# Design review: a minibinder against a bacterial SUF system NifU family Fe-S cluster assembly protein

The starting design was a 63-residue minibinder that sat along a strand and against a neighbouring helix of its target, a bacterial SUF system NifU family Fe-S cluster assembly protein.

Target sequence: MELDNINSLYNDILIEHYQRPFNKKIIENYNIKQEGINPSCGDELELYLKINNQKVEDLSFQGKGCSVSIASASIMCYLISTLKEYNIKDIKDLIDNIIDYIKGKIEYENIFNENFRELKQEFQDLLALKDIYKIPVRLKCALLSWITLKEILEELT

Starting binder sequence: NDIWDEMNPIQRQSLLFALRLAAAGDPGITIEIRFYYENGELMLEIVKRMPDYSFRRTIRNRQ

Computed backbone of the complex, before any changes:
Amino acid sequence: MELDNINSLYNDILIEHYQRPFNKKIIENYNIKQEGINPSCGDELELYLKINNQKVEDLSFQGKGCSVSIASASIMCYLISTLKEYNIKDIKDLIDNIIDYIKGKIEYENIFNENFRELKQEFQDLLALKDIYKIPVRLKCALLSWITLKEILEELT
Amino acid sequence: NDIWDEMNPIQRQSLLFALRLAAAGDPGITIEIRFYYENGELMLEIVKRMPDYSFRRTIRNRQ
């Protein structure tokens, strides 16, 4: 597989998440809603969570902003929705690593510790967010959803 | 206190965390805390403003 084909695949992942975002809706049974606002660009995101027994049962979002912020929120909702059996403390630790990855501080493989090794194959949509950090305005857009969720989970753990 | 007794565990935990953060006195962070009723349901709203991001959290009494 040529490098151009790999980069086209990652662009296609972003485009798919922007055009057909996963769980871009209001879940009616939420118990926590959180709006996150990036004041430098005006991107706005609302997360809707159903948290029960220290687990995330459901997660959705609404938002207005650039295509990167919408695609990143869709990727987040898609990936976190597969973690219904994980404790929120573990999810928060994983999100900390994902944030460091998006910031360019760690490589993709280093996101996954022993508790998350099976997720390495499932979480490959995160490769679409590789190198975003090289453009600082896009970095804040890509991080908005992840930081908004982290703020919720950090206060609950 | 009647409101505290009515709050669920998530509301209580979030309120206590917000109060501790406010008491820390970080000049870069402002905290606003509001209670209100929506269709008879107790709602907790916490607004946290920081230089990089601002957050508004609404926590329902229902579980």

The binder's third strand paired with the target, its S54, R56, T58 and R60 making backbone hydrogen bonds to target I37, E35, K33 and N31, respectively. Binder Y53 and F55 reached the target helix around I147, while binder K48 and R57 formed salt bridges with that helix's acidic face. From the binder's second helix, I10, Q13 and F17 met target I32, L156 and E155.

Nothing was assayed; all structures and effects on binding were predicted by a model.

## 1. S54I

According to the prediction, S54I made the binder better at holding the target. This third-strand position made the same backbone hydrogen bond to target I37 with either side chain, so the contacts did not explain the gain. Isoleucine generally suits strands better than serine and may have steadied the pairing. The mutant became the best design so far.

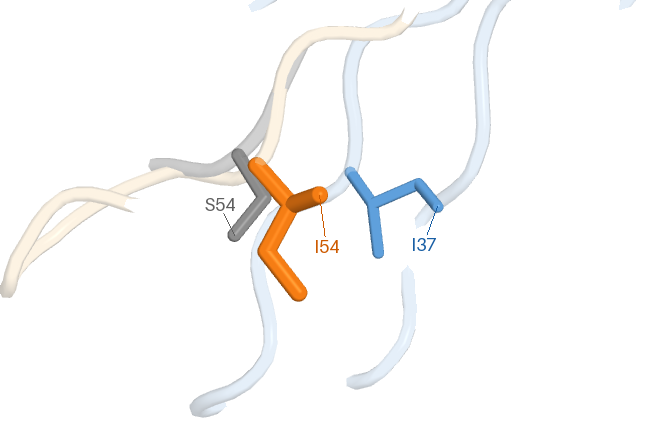
S54I beside target I37, with the old side chain in gray, the new one in orange and the target in blue. Dashes in these pictures mark polar contacts in a single prediction; the description keeps to bonds found in a majority of the models.

## 2. I10N

With I10N in place, the binder was expected to bind the target worse. The isoleucine, on the second helix, had rested against target I32, whereas asparagine only grazed target N31 and L156. Binder T58 also lost its packing against target K33. Giving up a hydrophobic contact with no hydrogen bond in return was a plausible cause, and the swap was set aside.

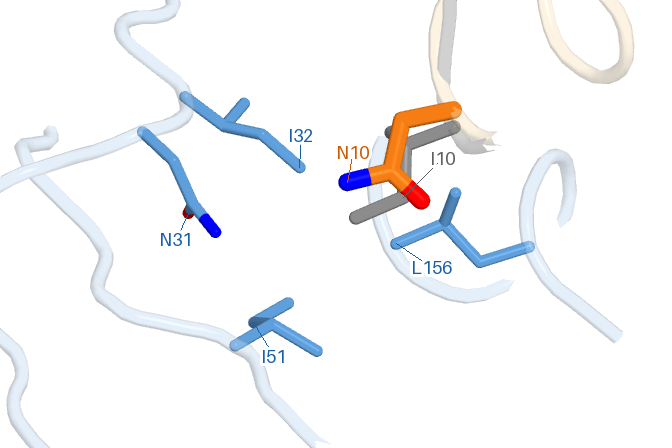
I10N among target N31, I32, I51 and L156.

## 3. R57A

Predicted affinity with R57A improved over the best design so far. The third-strand arginine had lain against target I32, Q34, I152 and E155, with hydrogen bonds to Q34 and the E151 backbone and a salt bridge to E155. Alanine scarcely reached the target. Binder R56 gained contact with target E35, while binder Q13, F55 and T58 each gave up some contact.

These losses did not explain an improvement. Possibly confining a long, charged side chain and stripping away its water had cost more than its bonds returned. R57A was carried forward with S54I.

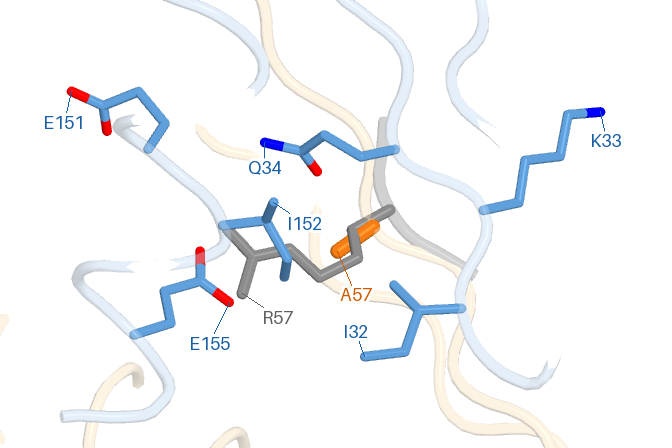
R57A with target I32, K33, Q34, E151, I152 and E155.

## 4. T58D/R60E

The model found that T58D/R60E left the binder far worse at holding the target. Both third-strand positions kept their backbone bonds, to target K33 and N31, and E60 still lay against target Y30 and N31. Only the packing of binder R56 against target E35 disappeared, which seemed little for so large a drop. Added negative charge near an acidic target, or aspartate's poor fit to strands, may have mattered. Neither swap was tested alone, and neither was kept.

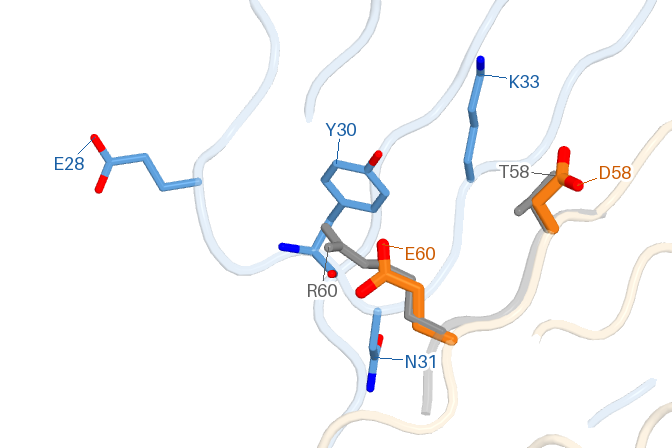
T58D and R60E near target E28, Y30, N31 and K33.

## 5. F17Y/R62Q

With F17Y/R62Q, modelled binding stayed about the same. On the second helix, tyrosine leaned on target E154 and E155 as phenylalanine had, and its hydroxyl added no bond to the target. In the binder's terminal loop, glutamine settled against target N31, which arginine had only skimmed. The pair was not adopted.

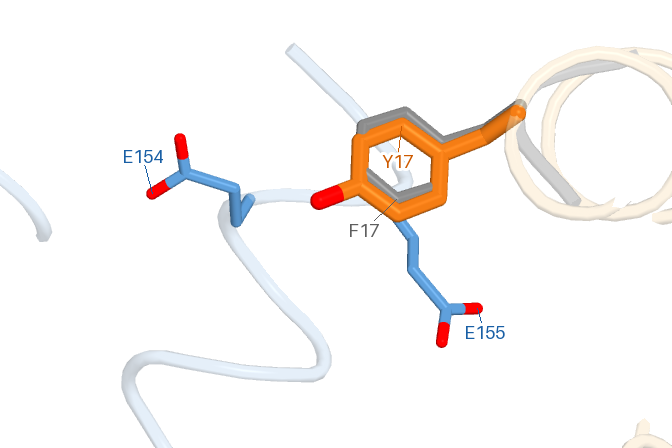
F17Y next to target E154 and E155.

## 6. K48I

K48I roughly retained the predicted affinity of the best design so far. The second-strand lysine had formed salt bridges with target E151 and E155, and isoleucine hardly reached either. Elsewhere, binder R62 gained a hydrogen bond to the backbone of target E28. The bridges appeared dispensable, perhaps because water competes well for such charged groups. The design kept K48.

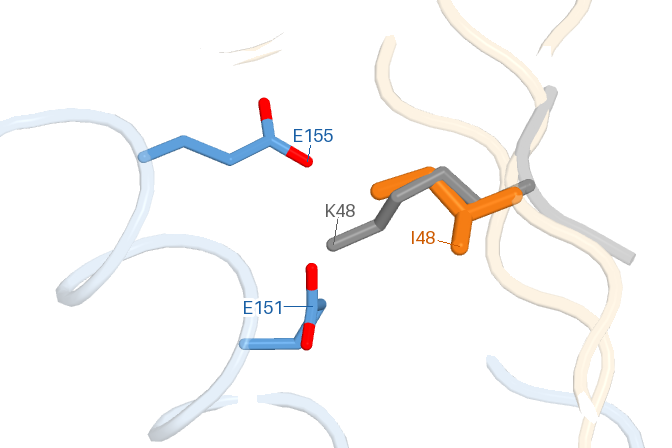
K48I opposite target E151 and E155.

## 7. S14N/F55R

By the prediction, S14N/F55R made the binder's hold on the target far weaker. On the third strand, F55 had covered target G36, I147, T148 and E151. Arginine kept the G36 contact and formed a salt bridge to E151, but left I147 and T148. Binder K48 lost its own bridge to E151, and binder Q13 lost its packing against target L156 while shifting its hydrogen bond.

Position 14, on the second helix, stayed at the fringe of target E155 and L156. Loss of the aromatic ring was therefore the likelier cause, though it was not isolated. Both swaps were discarded.

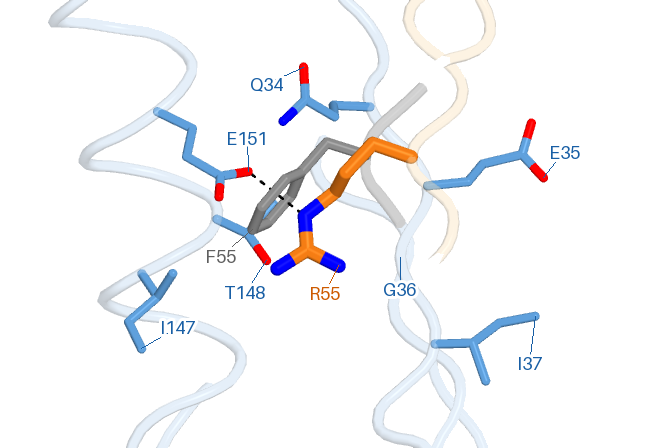
F55R with target Q34 through I37, I147, T148 and E151.

## 8. Y53H/T58V

Carrying Y53H/T58V, the binder was expected to bind about as well as before. At the start of the third strand, histidine kept tyrosine's contact with target N38 but lost L144 and I147. Further along, valine preserved the backbone bond to target K33. Either the lost contacts mattered little or the strand-friendly valine offset them. Neither swap was retained.

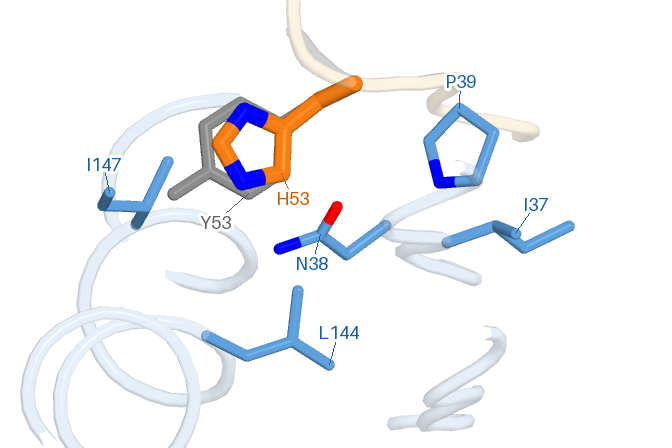
Y53H near target I37, N38, P39, L144 and I147.

## 9. I10L

Computed affinity was essentially unchanged by I10L. The contact made by this helix position moved from target I32 to target L156. One hydrophobic partner replaced another, apparently an even trade, and the best design so far still carried only S54I/R57A.

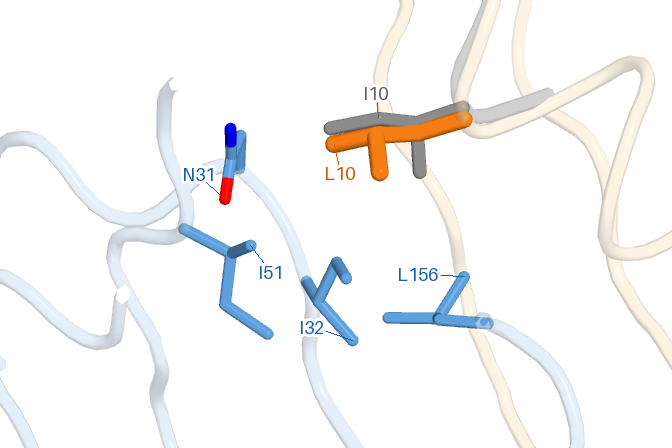
I10L among target N31, I32, I51 and L156.

## 10. I10N/F17S

According to the model, I10N/F17S gave the binder a better hold on the target. Asparagine left target I32, lay against L156 and hydrogen-bonded to the I51 backbone. Serine gave up the ring's contact with target E154, but stayed against E155 and bonded to its backbone. Binder S14 and R62 gained contact with target E155 and N31, respectively.

I10N alone had fared worse in mutant 2, when the binder still had F17 and R57. Smaller residues there may have let the second helix settle where asparagine could find a partner, but neither swap could be credited separately. Both joined the best design so far.

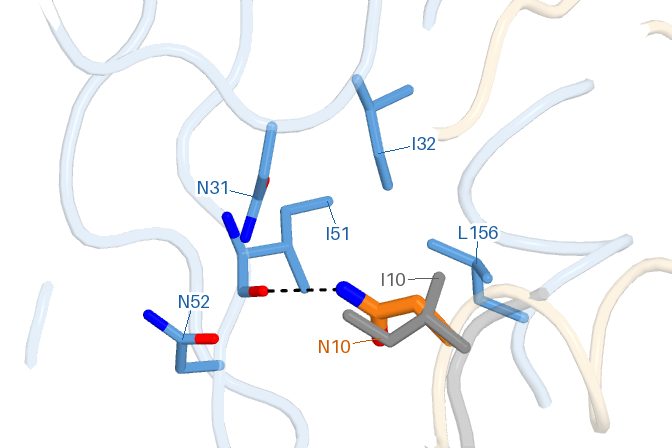
I10N with target N31, I32, I51, N52 and L156.

## 11. S17A

With S17A in place, predicted binding was much the same. Alanine still touched target E155 but could not bond to its backbone. Binder K48 gained packing against that glutamate as binder S14 lost it. This suggested that serine's hydrogen bond was not essential and that another small residue could serve. S17 stayed.

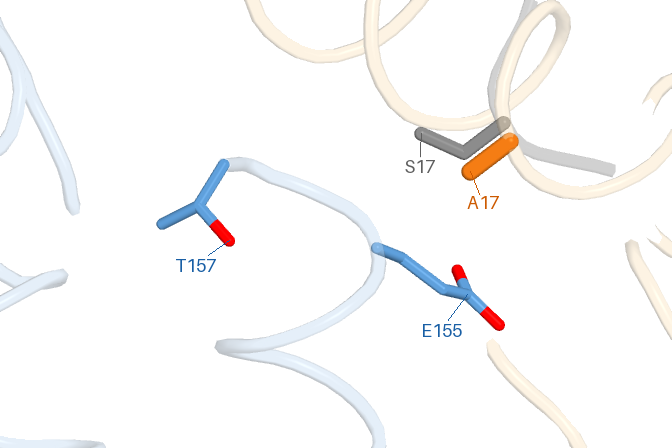
S17A beside target E155 and T157.

## 12. S14F/A57K

With S14F/A57K, predicted affinity fell below that of the best design so far. Phenylalanine traded serine's hydrogen bond to target E155 for broad contact with I32, I152, E155 and L156. Lysine bonded to target Q34 and formed salt bridges with E151 and E155.

Meanwhile, binder N10 came away from target L156, binder F55 from target I147, and binder S17 lost its bond to the target backbone. The larger side chains may have crowded the interface, though their separate shares were unknown. The mutant was dropped.

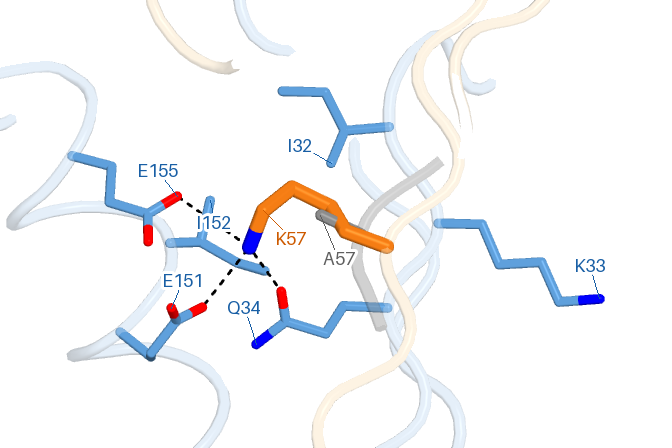
A57K with target I32, K33, Q34, E151, I152 and E155.

## 13. I54Q

In the prediction, I54Q left the binder no better or worse at holding the target. The backbone bond to target I37 persisted. Since polar, unbranched glutamine matched isoleucine, the earlier gain over serine probably required neither hydrophobicity nor branching. I54 was kept.

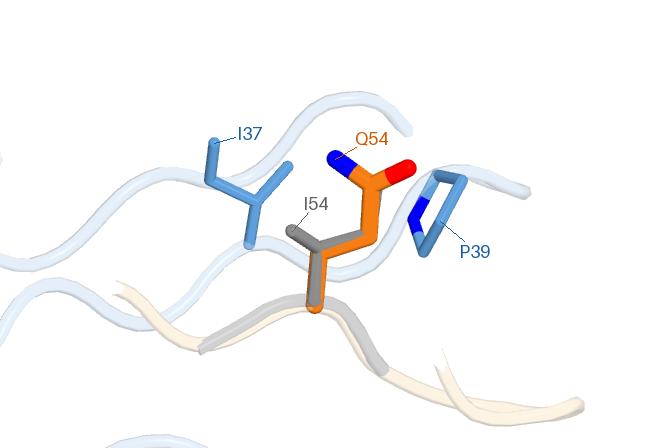
I54Q near target I37 and P39.

## 14. S14I

The S14I mutant was expected to bind the target about equally well. Isoleucine lost serine's hydrogen bond to target E155 but spread its contact to I152 and L156, and binder K48 gained packing against target E151. Nonpolar contact may have balanced the missing bond. The swap was not carried forward.

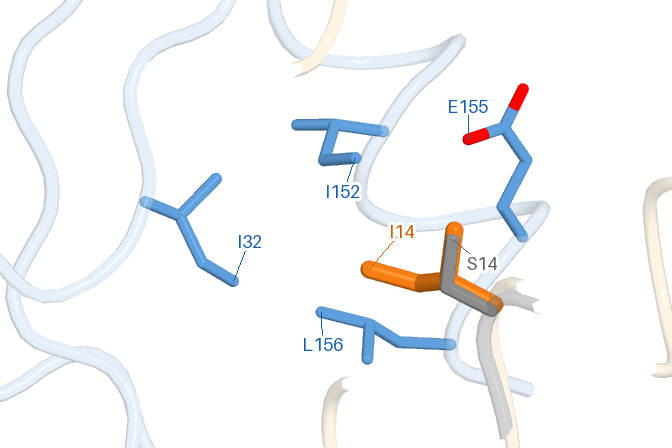
S14I facing target I32, I152, E155 and L156.

## 15. R62M

Modelled affinity held steady with R62M. Methionine rested against target N31 as arginine had, and binder R60 gained a hydrogen bond to the backbone of target Y30. This loop position did not appear to need a positive charge. The design retained R62.

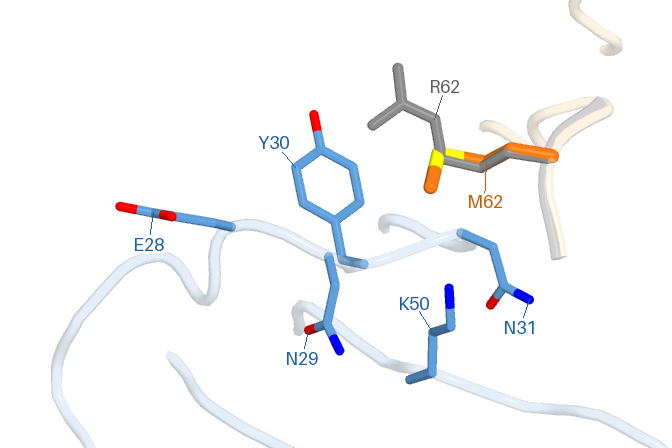
R62M near target E28, N29, Y30, N31 and K50.

## 16. S14Y

S14Y was predicted to make the binder worse at holding the target. Tyrosine hydrogen-bonded to target Q34 in place of serine's bond to E155, and pressed against target I152, E155 and L156. Binder A57 also gained contact with Q34. The added contacts did not account for the decline, but since isoleucine had been tolerated, an aromatic ring may have been too bulky here. S14 remained.

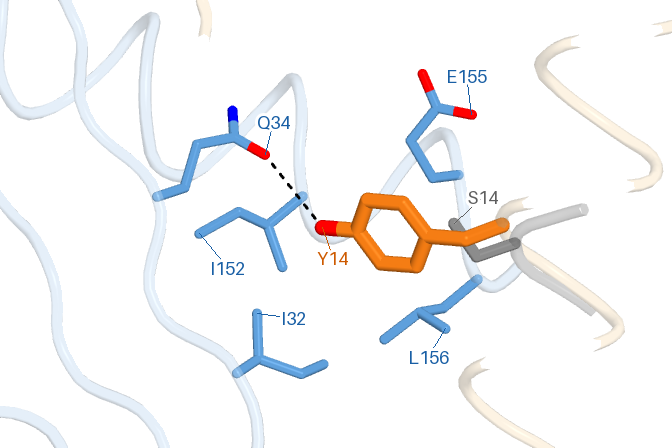
S14Y with target I32, Q34, I152, E155 and L156.

## 17. I54V

With I54V, the binder was computed to bind much as before. Valine, which also favors strands, maintained the backbone bond to target I37. Isoleucine's extra carbon seemed to contribute little, and the best design so far was unchanged.

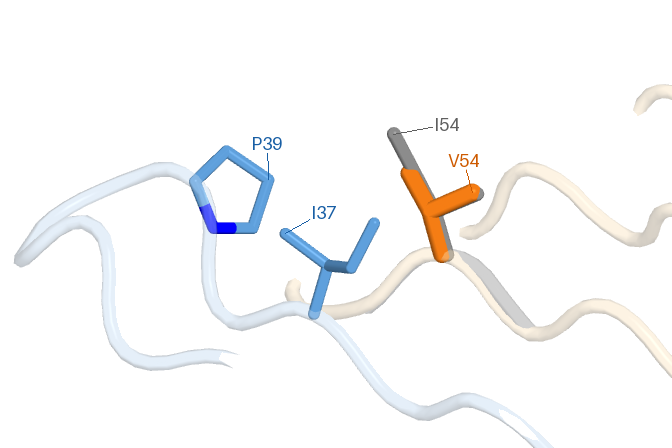
I54V beside target I37 and P39.

## 18. S14E/T58Y

Predicted affinity diminished with S14E/T58Y. Glutamate touched target E155 and L156, but replaced serine's hydrogen bond with a negative charge close to E155. Tyrosine kept the backbone bond to target K33 and added packing against it. Charge repulsion was the more evident explanation, although the tyrosine's effect was not separated out. Neither swap was kept.

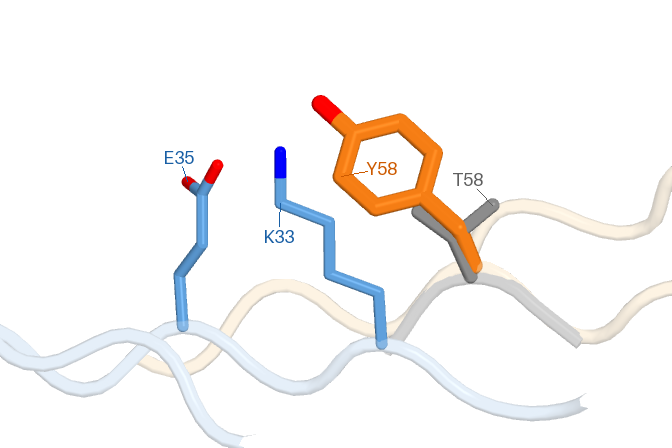
T58Y alongside target K33 and E35.

## The final design

The best design overall was mutant 10, which carried I10N/F17S/S54I/R57A. It was predicted to bind far better than the starting design, and its interface was modelled with confidence.

Final binder sequence: NDIWDEMNPNQRQSLLSALRLAAAGDPGITIEIRFYYENGELMLEIVKRMPDYIFRATIRNRQ

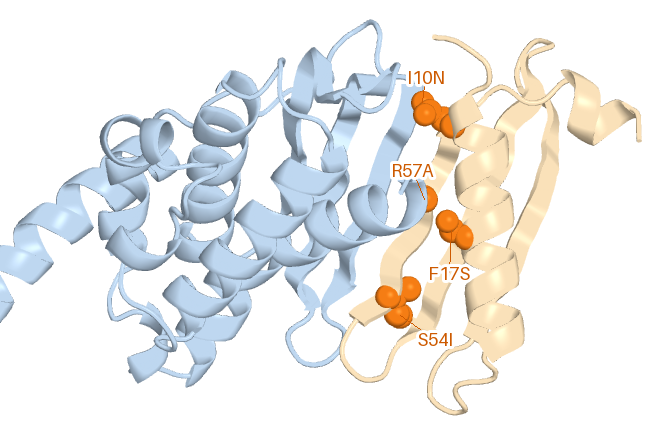
The whole final complex, with the target in pale blue, the binder in pale orange and the side chains that differ from the start as orange spheres.

## What this target wants from a binder

The predictions favored a binder strand paired through positions 54, 56, 58 and 60 with target I37, E35, K33 and N31. Isoleucine outperformed serine at binder position 54, and valine or glutamine served about as well. The best design kept binder F55 over target G36, I147 and T148, binder R56 bridged to target E35, binder I59 against target I32, and binder R60 against target Y30, though none was varied alone. At binder position 57, alanine was preferred to arginine despite its sparse contact.

On the binder's second helix, the favored arrangement combined N10, bonded to the backbone of target I51, with a small serine or alanine at 17, while Q13 rested against target L156. Position 14 accepted serine or isoleucine. The charges of binder K48 and R62 each appeared optional.

The predictions disfavored tyrosine at binder position 14, and N10 while F17 and R57 were still present. Paired swaps also argued, with less certain attribution, against adding bulk at 14 and 57 together or placing an acid beside target E155. The largest predicted losses came with acidic residues at binder positions 58 and 60, and with the mutant that replaced the F55 ring with arginine.